Working through an antibody Fv against a CheW-like domain, one trial at a time

The target is a CheW-like domain-containing protein from Acinetobacter wuhouensis, and the stretch used here may be only one domain of it. CheW-like domains are best known from bacterial chemotaxis signalling. The binder is an antibody Fv, one heavy and one light variable domain, and both chains are numbered straight along the sequence.

Target: MLVKDNFLGIIDQNDLCIQFMVNHDHSILVDIPIPELDGSYTKNTTLIGALQIVYELDAMIQIEDIDNLQFEKW

Starting design, heavy then light: VH: QVQLKESGPGLVAPSQSLSITCTVSGFSLTDYRVNWIRQPPGKGLEWLGMIYSYGRTAYNSALKSRLSITKDNSKSQVFLKMNSLQTDDTARYYCARTNSIGSDDNYDVYWGQGTLVTVSA VL: DIQMTQTTSSLSASLGDRVTISCRASHDVVFLLNWYQQKPDGTLKLLIYYIDQLKSGVPSRFSGSGSGTDYSLTISNLEQEDVATYFCQQRRKTPYTFGGGTKLEIK

Modelled complex:
């Protein structure tokens, strides 16, 4: 369950992580840290979009499966 | 405007292969999934498989050994190939666009008009 | 595989009636359930996505409901243009299976 200032993290078997945080406007920030690139793939989506991501993930996260990610350097 | 149109052979002999082309316009194949669905005359809809925006495929396990879905992004075409046709493969074949995972676009499913394929000796 | 069942294959009703078409899943599909309309000429369109979200341009007399494994499409105030076959589809897990369809006729 996601509420304001809460987040959910899912980690695959290669330690790749997808994080979900509730923004102030109730949209969901999706954040996939890539430490070797010193940055993250991110997007904002709806609750339904975030749940779609959660339920359609394979055991290995495929970044290309997720529409409209932007890369943001730290 | 989003459009999908199937083009197939019409009539195919048993044991031969089926090839159908879905030509799309109004969107990029790099942004959306394309599904293949068929409907035998007077029967329901059967999902055959899809190709993801990035090129991976998923197939109905009952048909996986006979199916191949590929695409050419630059030509806006998706291809369905089915081997070893039998008469019960007679159906109207549709392609349909669905959103990629977590899409920001308004949710929709756009269908082509379908193309009839008859498998007959 | 998730099996989708529409036990009513054919349904006859009068203009202005309210009808409900049922769809049952063998497994919980959470919210990933769509309804489609197929006109007699074979053309298909999305009516409802995510159980109860009405697609833009679809008349408000169409509504969806349900949870878990049990889902319904309701059409109030039937019109002649509603003569069609209606399919549910789950999109939780591949293969994205359809119900067998419910053919609606106006008597």
């Amino acid at each position: 369950m996601l509420v304001k200032d809460n987040f959910l993290g899912i980690i695959d078997q290669n330690d790749l992580c997808i994080q979900f945080m509730v923004n102030h406007d109730h949209s969901i920030l999706v954040d996939i840290p890539i430490p070797e690139l010193d940055g993250s793939y991110t997007k904002n989506t709806t609750l339904i979009g975030a749940l779609q991501i959660v339920y359609e993930l394979d055991a290995m996260i495929q970044i290309e499966d997720i529409d409209n990610l932007q890369f943001e350097k730290w | 405007q989003v459009q999908l149109k199937e083009s197939g052979p019409g009539l195919v002999a048993p044991s031969q292969s089926l090839s159908i082309t879905c030509t799309v316009s109004g969107f990029s194949l790099t942004d959306y999934r394309v599904n293949w669905i068929r409907q035998p005359p007077g029967k329901g809809l059967e999902w055959l498989g899809m190709i993801y925006s990035y090129g991976r495929t998923a197939y109905n396990s009952a048909l996986k050994s006979r199916l191949s879905i590929t695409k050419d992004n630059s030509k806006s075409q998706v291809f369905l190939k089915m081997n070893s046709l039998q008469t019960d493969d007679t159906a109207r074949y549709y392609c349909a666009r669905t959103n990629s995972i977590g899409s920001d676009d308004n949710y929709d499913v756009y269908w082509g008009q379908g193309t009839l394929v008859t498998v007959s000796a | 595989d998730i099996q989708m069942t529409q036990t009513t294959s054919s349904l006859s009703a009068s203009l202005g009636d309210r009808v409900t078409i049922s769809c049952r899943a063998s497994h919980d599909v959470v919210f990933l359930l769509n309804w489609y309309q197929q006109k007699p000429d074979g053309t298909l369109k999305l009516l409802i996505y995510y159980i109860d979200q009405l697609k833009s341009g679809v008349p408000s007399r169409f509504s969806g409901s349900g949870s878990g494994t049990d889902y319904s499409l309701t059409i109030s105030n039937l019109e002649q243009e509603d003569v069609a076959t209606y399919f549910c589809q789950q999109r939780r897990k591949t293969p994205y299976t359809f119900g067998g369809g419910t053919k609606l006729e106006i008597k």

How does the starting design sit? The model can't place it on the target with any certainty, so its contacts can't be described yet. Everything below, structures and binding effects alike, comes from computation; nothing was measured at the bench. Each trial mutates the best design so far, which I'll call the parent.

Trial 1 is heavy Y54W + I101R. The pair is predicted to destabilize the complex, so the parent stays. Tyr54 is in CDR-H2 and Ile101 in CDR-H3. Neither the old nor the new complex has a trustworthy placement, so there are no contacts to explain the result. In chemical terms, one mutation swaps an aromatic side chain for a larger one, and the other puts a positive charge where a greasy side chain was.

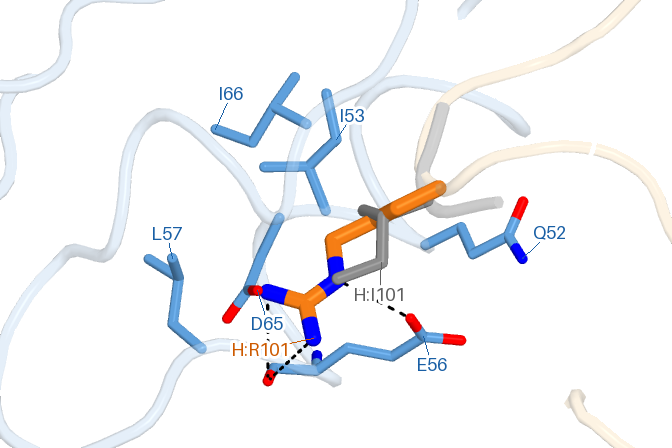
Close-up of heavy I101R, with the old side chain gray, the new one orange and target residues blue, among them Gln52, Glu56 and Asp65. These views use one predicted model apiece and draw its polar contacts as dashes; some don't hold up in repeat predictions, and the text doesn't count them.

Trial 2 is heavy I101V + G102T with light V30F. This set is also predicted to be harmful, and the parent is kept. The two heavy mutations are neighbours in CDR-H3, while light Val30 is in CDR-L1. Ile to Val is a mild trim, Gly to Thr adds a side chain where there was none, and Val to Phe adds bulk. The placement is again too uncertain to say which of them matters.

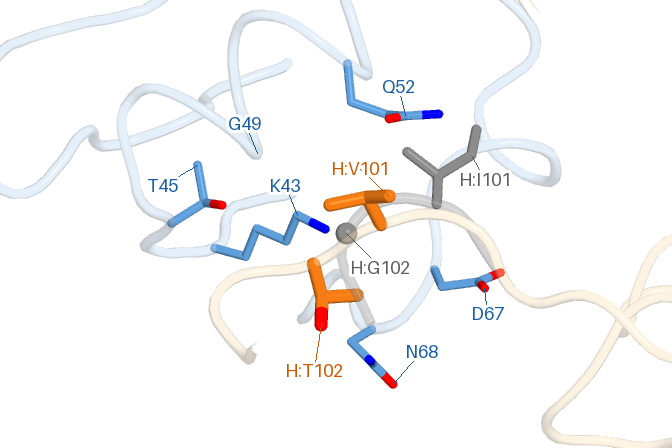
Close-up of heavy I101V + G102T, the old binder laid onto the new pose, with target residues including Thr45, Gln52 and Asp67.

Trial 3 is heavy Y54S, alone. It is predicted to stabilize the complex and becomes the new parent. What Tyr54 did before is unknown, but Ser54 now has a readable position: it rests against the target's Glu64 and hydrogen-bonds to Asp65. A likely reason is that a small polar side chain suits this acidic spot better than a bulky aromatic one.

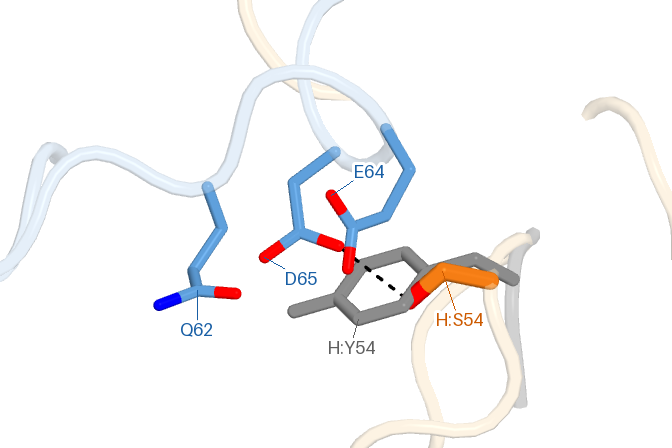
Close-up of heavy Y54S, with the target's Gln62, Glu64 and Asp65.

Trial 4 is heavy G102Y, alone. The prediction is strongly destabilizing, and the parent stays. In the parent, the backbone of Gly102 hydrogen-bonds to the target's Lys43 and Gln52. With Tyr102 the model no longer finds a placement it can trust. Gly has no side chain, so the bulk of Tyr probably doesn't fit where the loop runs this close to the target.

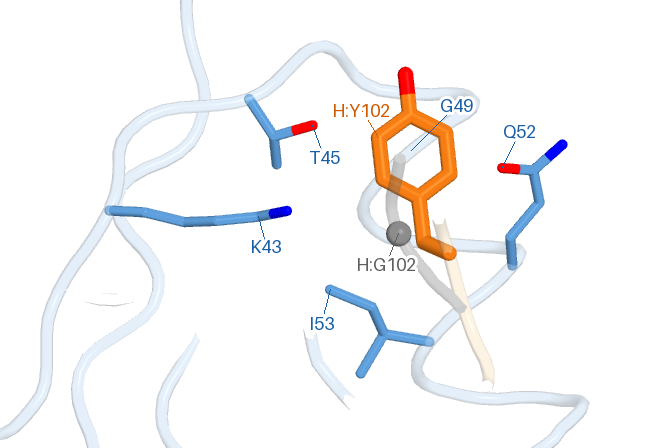
Close-up of heavy G102Y, with target residues including Lys43, Thr45 and Gln52.

Trial 5 is heavy I101P + S103A + D104N, all in CDR-H3. Together they are predicted to be harmful, and the parent is kept. Ile101 had touched Ile53 and Asp65 and shared a backbone-to-backbone hydrogen bond with Asp67; Pro101 keeps Ile53, picks up Gln52 and loses that bond. Ser103 gives up its contact with Asp67, and Asp104 its hydrogen bond to Thr45. Gly102 also loses its backbone bond to Gln52. Pro has no backbone NH to offer, which may be part of the cost, but the three mutations can't be separated.

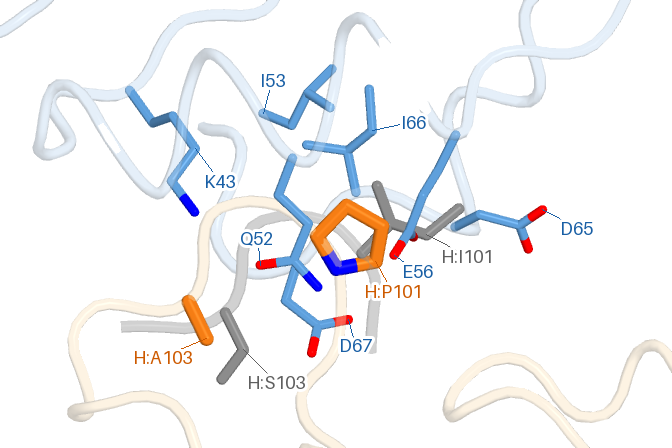
Close-up of heavy I101P + S103A, with target residues including Gln52, Ile53 and Asp67.

Trial 6 is heavy S54I + G102D with light F31W. It is predicted to destabilize the complex by a wide margin, so the parent stays. Before the change, Ser54 has its contacts with Glu64 and Asp65, Gly102 its backbone bonds to Lys43 and Gln52, and light Phe31 (CDR-L1) lies against Leu51. Afterwards, no placement is reliable. Ile can't replace the hydrogen bond of Ser54, which may contribute, though the blame can't be divided.

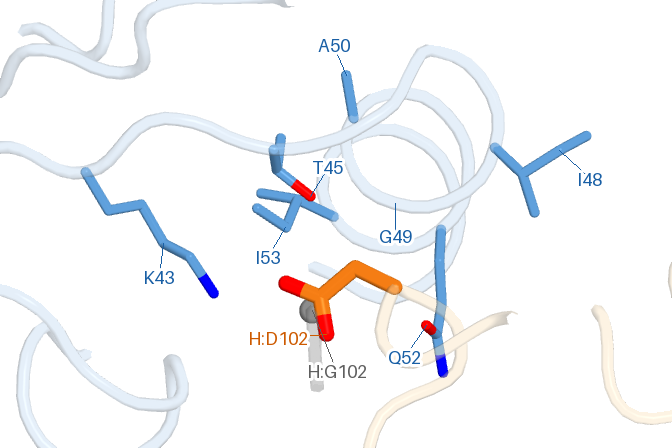
Close-up of heavy G102D, the variant laid onto the earlier design's pose, with target residues including Lys43, Thr45 and Gln52.

Trial 7 is heavy R33T + S100H. The pair is predicted to be harmful, and the parent is kept. Arg33, in CDR-H1, forms a salt bridge with the target's Glu56, and Thr33 holds on to nothing. His100, in CDR-H3, does the opposite: where Ser100 only touched Asp67, it reaches Asp65, Ile66 and Asp67 and adds hydrogen bonds around Glu64 to Asp67. The likeliest reading is that those gains don't make up for the lost charge pair.

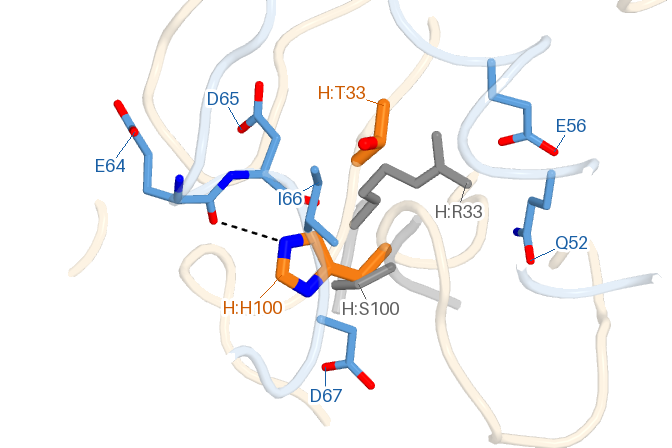
Close-up of heavy S100H + R33T, with target residues including Glu56, Asp65 and Asp67.

Trial 8 is heavy Y52V + S103A with light Y50S. This trio is predicted to destabilize the complex, and the parent stays. Val52 (CDR-H2) still touches Asp65 and Ala103 still touches Asp67, but light Ser50 (CDR-L2) loses the contact Tyr50 made with Ile48. Elsewhere, heavy Arg33 drops its salt bridge with Glu56 while light Arg91 gains one. The small Ser probably can't span the gap that Tyr filled, but no single mutation is isolated.

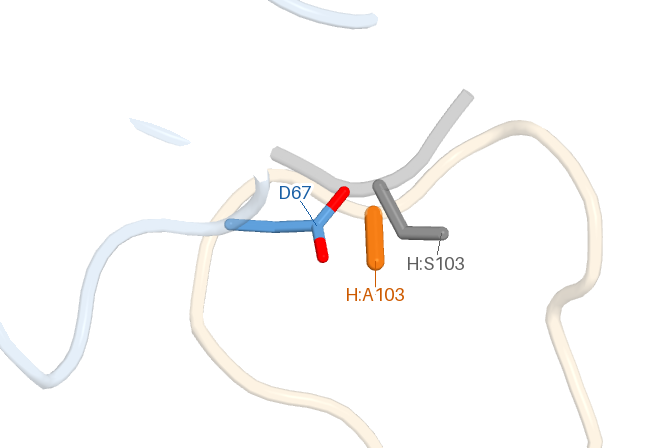
Close-up of heavy S103A, with the target's Asp67.

Trial 9 is heavy D31N, alone. It is predicted to be harmless, with no real change either way, and the parent is kept. Asp31 in CDR-H1 only grazes the target's Asp67, and Asn31 does the same. A residue this far out at the edge has little to lose, which fits the flat result.

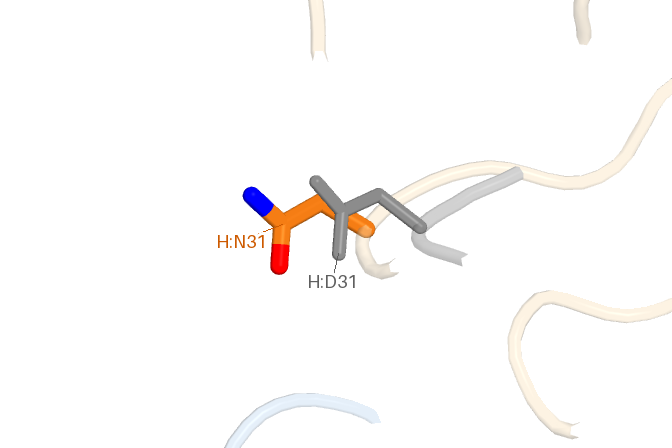
Close-up of heavy D31N, where no target residue is close enough to be drawn.

Trial 10 is heavy S53V + G102R with light L32R. The prediction is severe destabilization, and the parent stays. Ser53 (CDR-H2) had merely brushed Glu64, Gly102 had its backbone bonds to Lys43 and Gln52, and light Leu32 (CDR-L1) sat against Tyr55. No dependable placement survives. A long charged side chain at 102 may be too large, as Tyr seemed to be, but the other two mutations could share the damage.

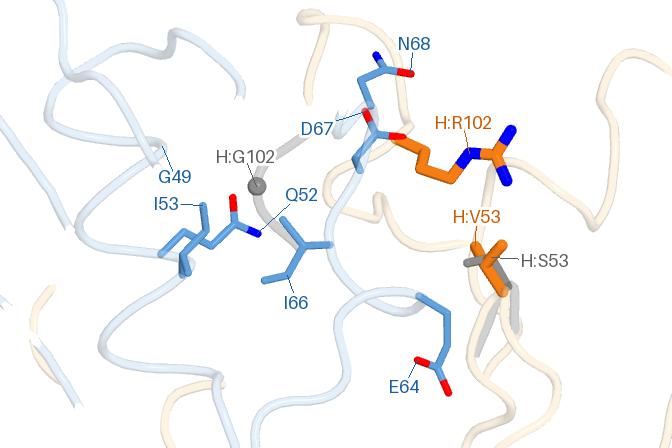
Close-up of heavy G102R + S53V, the variant laid onto the earlier design's pose, with target residues including Gln52, Glu64 and Asp67.

Trial 11 is heavy R33T, now without a partner. It is predicted to be harmful, and the parent is kept. The salt bridge with Glu56 disappears, Thr33 finds no lasting contact, and Gly102 loses its backbone bond to Gln52. Thr carries no charge, so the natural inference is that the acidic Glu56 wants a positive partner.

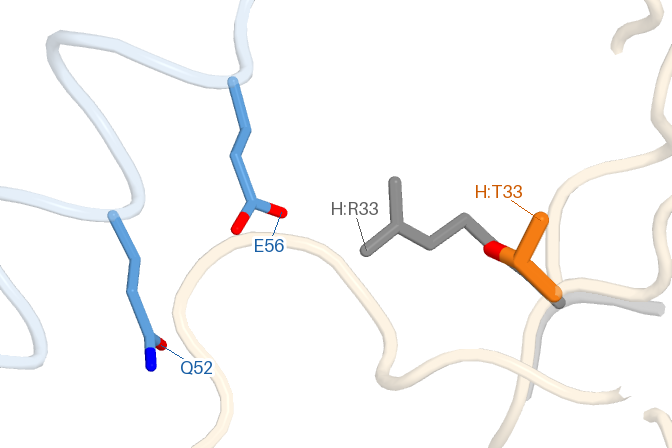
Close-up of heavy R33T, with the target's Gln52 and Glu56.

Trial 12 is heavy S100H + S103P with light V30A. The set is predicted to stabilize the complex and becomes the new parent. The whole pose shifts. His100 now touches Gln52, Ile66 and Asp67 and hydrogen-bonds to Glu56 and Asp67. Pro103 trades Asp67 for Asn44, and light Ala30 keeps Val30's contact with Tyr55. Arg33 adds a salt bridge with Asp67 and a hydrogen bond to the backbone of Asp65, and Asp31 hydrogen-bonds to Asn68. Ile101 pays for this, losing Ile53, Asp65 and its bond to Asp67. The extra polar contacts with acidic residues may explain the gain, but credit can't be assigned within the set.

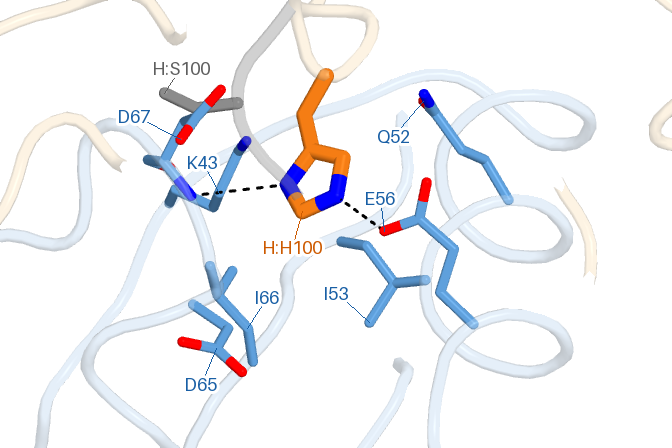
Close-up of heavy S100H, the old binder laid onto the new pose, with target residues including Gln52, Glu56 and Asp67.

Trial 13 is heavy D31N + G102S. It is predicted to be helpful and becomes the new parent. Asn31 swaps Asp31's hydrogen bond to Asn68 for simple contact with it. Ser102 skims Asn44, Thr45 and Thr46, just as Gly102 did, and neighbouring Ile101 now reaches Thr46. These are small differences, and they don't show which mutation helps. They do suggest that a side chain as small as Ser can be accommodated at 102.

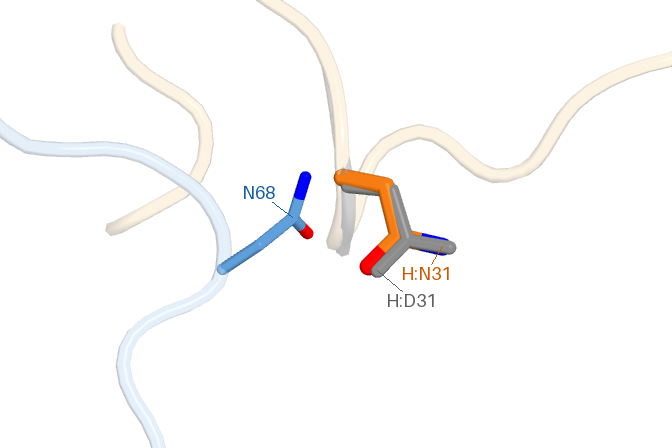
Close-up of heavy D31N, with the target's Asn68.

Trial 14 is heavy R33T again, on the new parent. This time it is predicted to be very harmful, and the parent stays. Arg33 now pairs with both Glu56 and Asp67 and bonds to the backbone of Asp65. With Thr33 the model loses any trustworthy placement. More was riding on this positive charge than before, which would fit the larger penalty.

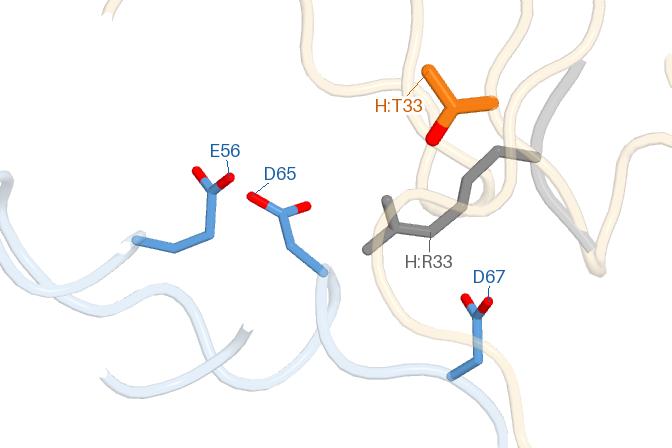
Close-up of heavy R33T, with the target's Glu56, Asp65 and Asp67.

Trial 15 is heavy R33T + Y52R + I101P. The trio is predicted to destabilize the complex, and the parent is kept. Arg52 takes over a salt bridge with Glu56 and bonds to the backbone of Asp65, while Thr33 makes only hydrogen bonds to Asp67. Pro101 loses its backbone bond to Gln52 and its contacts with Thr46 and Ile48. Moving the charge next door apparently isn't a full substitute, though the loss at 101 is mixed in.

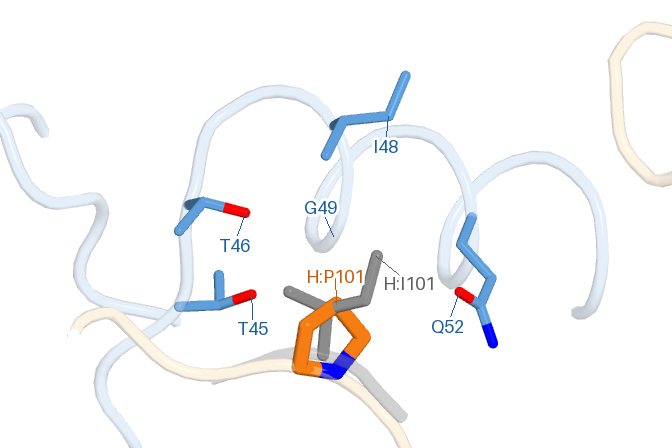
Close-up of heavy I101P, with target residues including Thr46, Ile48 and Gln52.

Trial 16 is heavy R33Y with light F31N + R92V. It is predicted to be strongly destabilizing, and the parent stays. Besides Arg33's charge pairs, light Phe31 had rested on Leu51 and Tyr55, and light Arg92 (CDR-L3) had touched Tyr55 and bonded to its backbone. The new complex can't be placed reliably. Tyr can't supply Arg's charge, a plausible part of a loss that all three may share.

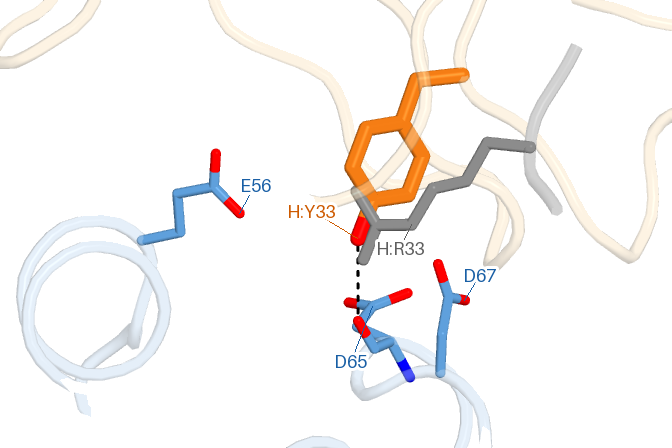
Close-up of heavy R33Y, with the target's Glu56, Asp65 and Asp67.

Trial 17 is heavy S102A, alone. It is predicted to be very harmful, and the parent is kept. Ala102 still skims Thr46 but leaves Asn44 and Thr45, and Ile101 loses Thr46; light Leu32 gains Gln52. Ala is no bigger than Ser, so bulk isn't the problem. The missing hydroxyl may matter, but contacts this slight don't account for so large a drop.

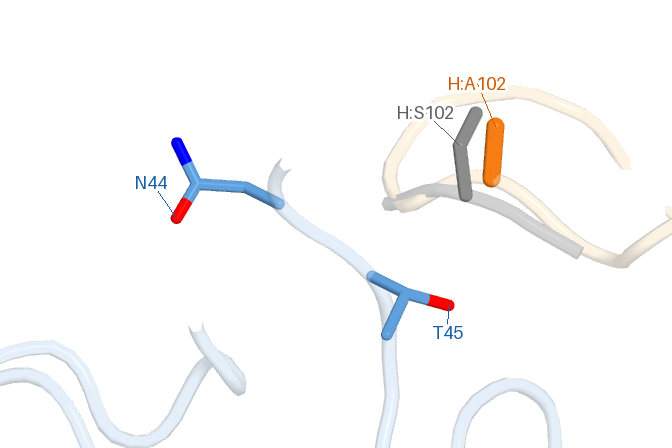
Close-up of heavy S102A, with the target's Asn44 and Thr45.

Trial 18 is light R91F, alone. The prediction is a large destabilization, and the parent stays. Arg91, in CDR-L3, has no lasting contact in the parent, and Phe91 just grazes Gln52 and Glu56. On the heavy chain, Asn99 loses its backbone bond to Gln52, and His100 loses Ile66 and its bond to the backbone of Asp67, while Asn31 and Ser53 gain bonds. Replacing a positive charge with a greasy ring near Glu56 may be unfavorable, but the contacts explain the size of the effect only partly.

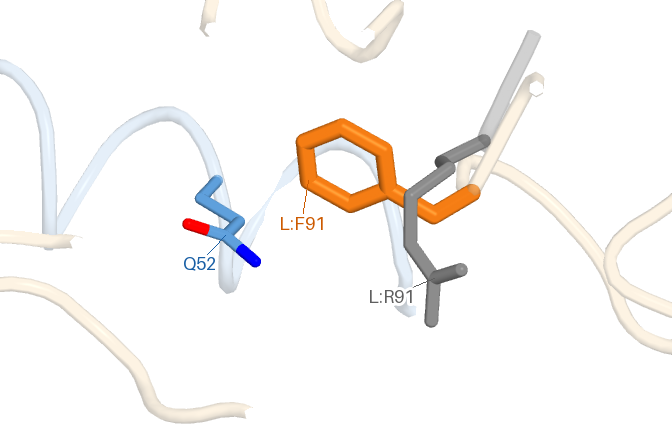
Close-up of light R91F, with the target's Gln52.

The best design overall is therefore the one from trial 13. It carries heavy D31N, Y54S, S100H, G102S and S103P plus light V30A, and is predicted to bind far better than the start, with a moderately confident interface.

Final design, heavy then light: VH: QVQLKESGPGLVAPSQSLSITCTVSGFSLTNYRVNWIRQPPGKGLEWLGMIYSSGRTAYNSALKSRLSITKDNSKSQVFLKMNSLQTDDTARYYCARTNHISPDDNYDVYWGQGTLVTVSA VL: DIQMTQTTSSLSASLGDRVTISCRASHDVAFLLNWYQQKPDGTLKLLIYYIDQLKSGVPSRFSGSGSGTDYSLTISNLEQEDVATYFCQQRRKTPYTFGGGTKLEIK

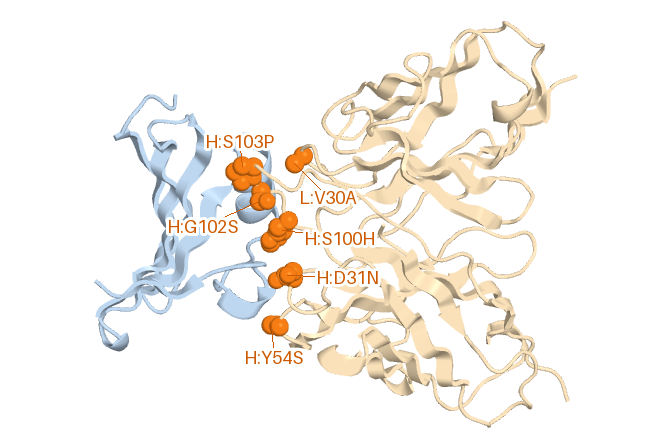
The whole final complex, target pale blue and binder pale orange, with the side chains that differ from the start as orange spheres.

So what does this target want from a binder? The predictions favor positive charge facing its acidic residues. Heavy Arg33 is the clearest case: every replacement tried there is predicted to be harmful, including Thr alone on two different parents. Heavy Arg56 also pairs with Asp65 in the final model, but it was never tested.

At heavy 54, the predictions favor a small polar side chain beside Glu64 and Asp65. Ser beats Tyr on its own; Trp and Ile look poor, but only in company. At heavy 100, His makes good use of Glu56 and Asp67, though its benefit was never isolated.

Heavy 102 calls for something small. Tyr fails alone, and Thr, Asp and Arg appear only in losing sets. Small isn't sufficient, though, since Ala is predicted to be much worse than Ser. Next to it, keep Ile101: it reaches Thr46, Ile48 and Gly49, and its backbone bonds to Thr45 and Gln52. Arg, Val and Pro there all came in losing combinations. Pro103 is in the best design and Ala103 only in losing ones, again never tested alone.

On the light chain, the model favors aromatic and greasy side chains against the helix: Phe31 and Leu32 by Tyr55, and Tyr50 by Ile48 and Gln52. Arg92 also holds Tyr55. Changes at these four appeared only in losing groups, so that advice is tentative. Leave light Arg91 alone too, even though its contacts don't fully say why. Above all, avoid giving up heavy Arg33 or crowding heavy 102.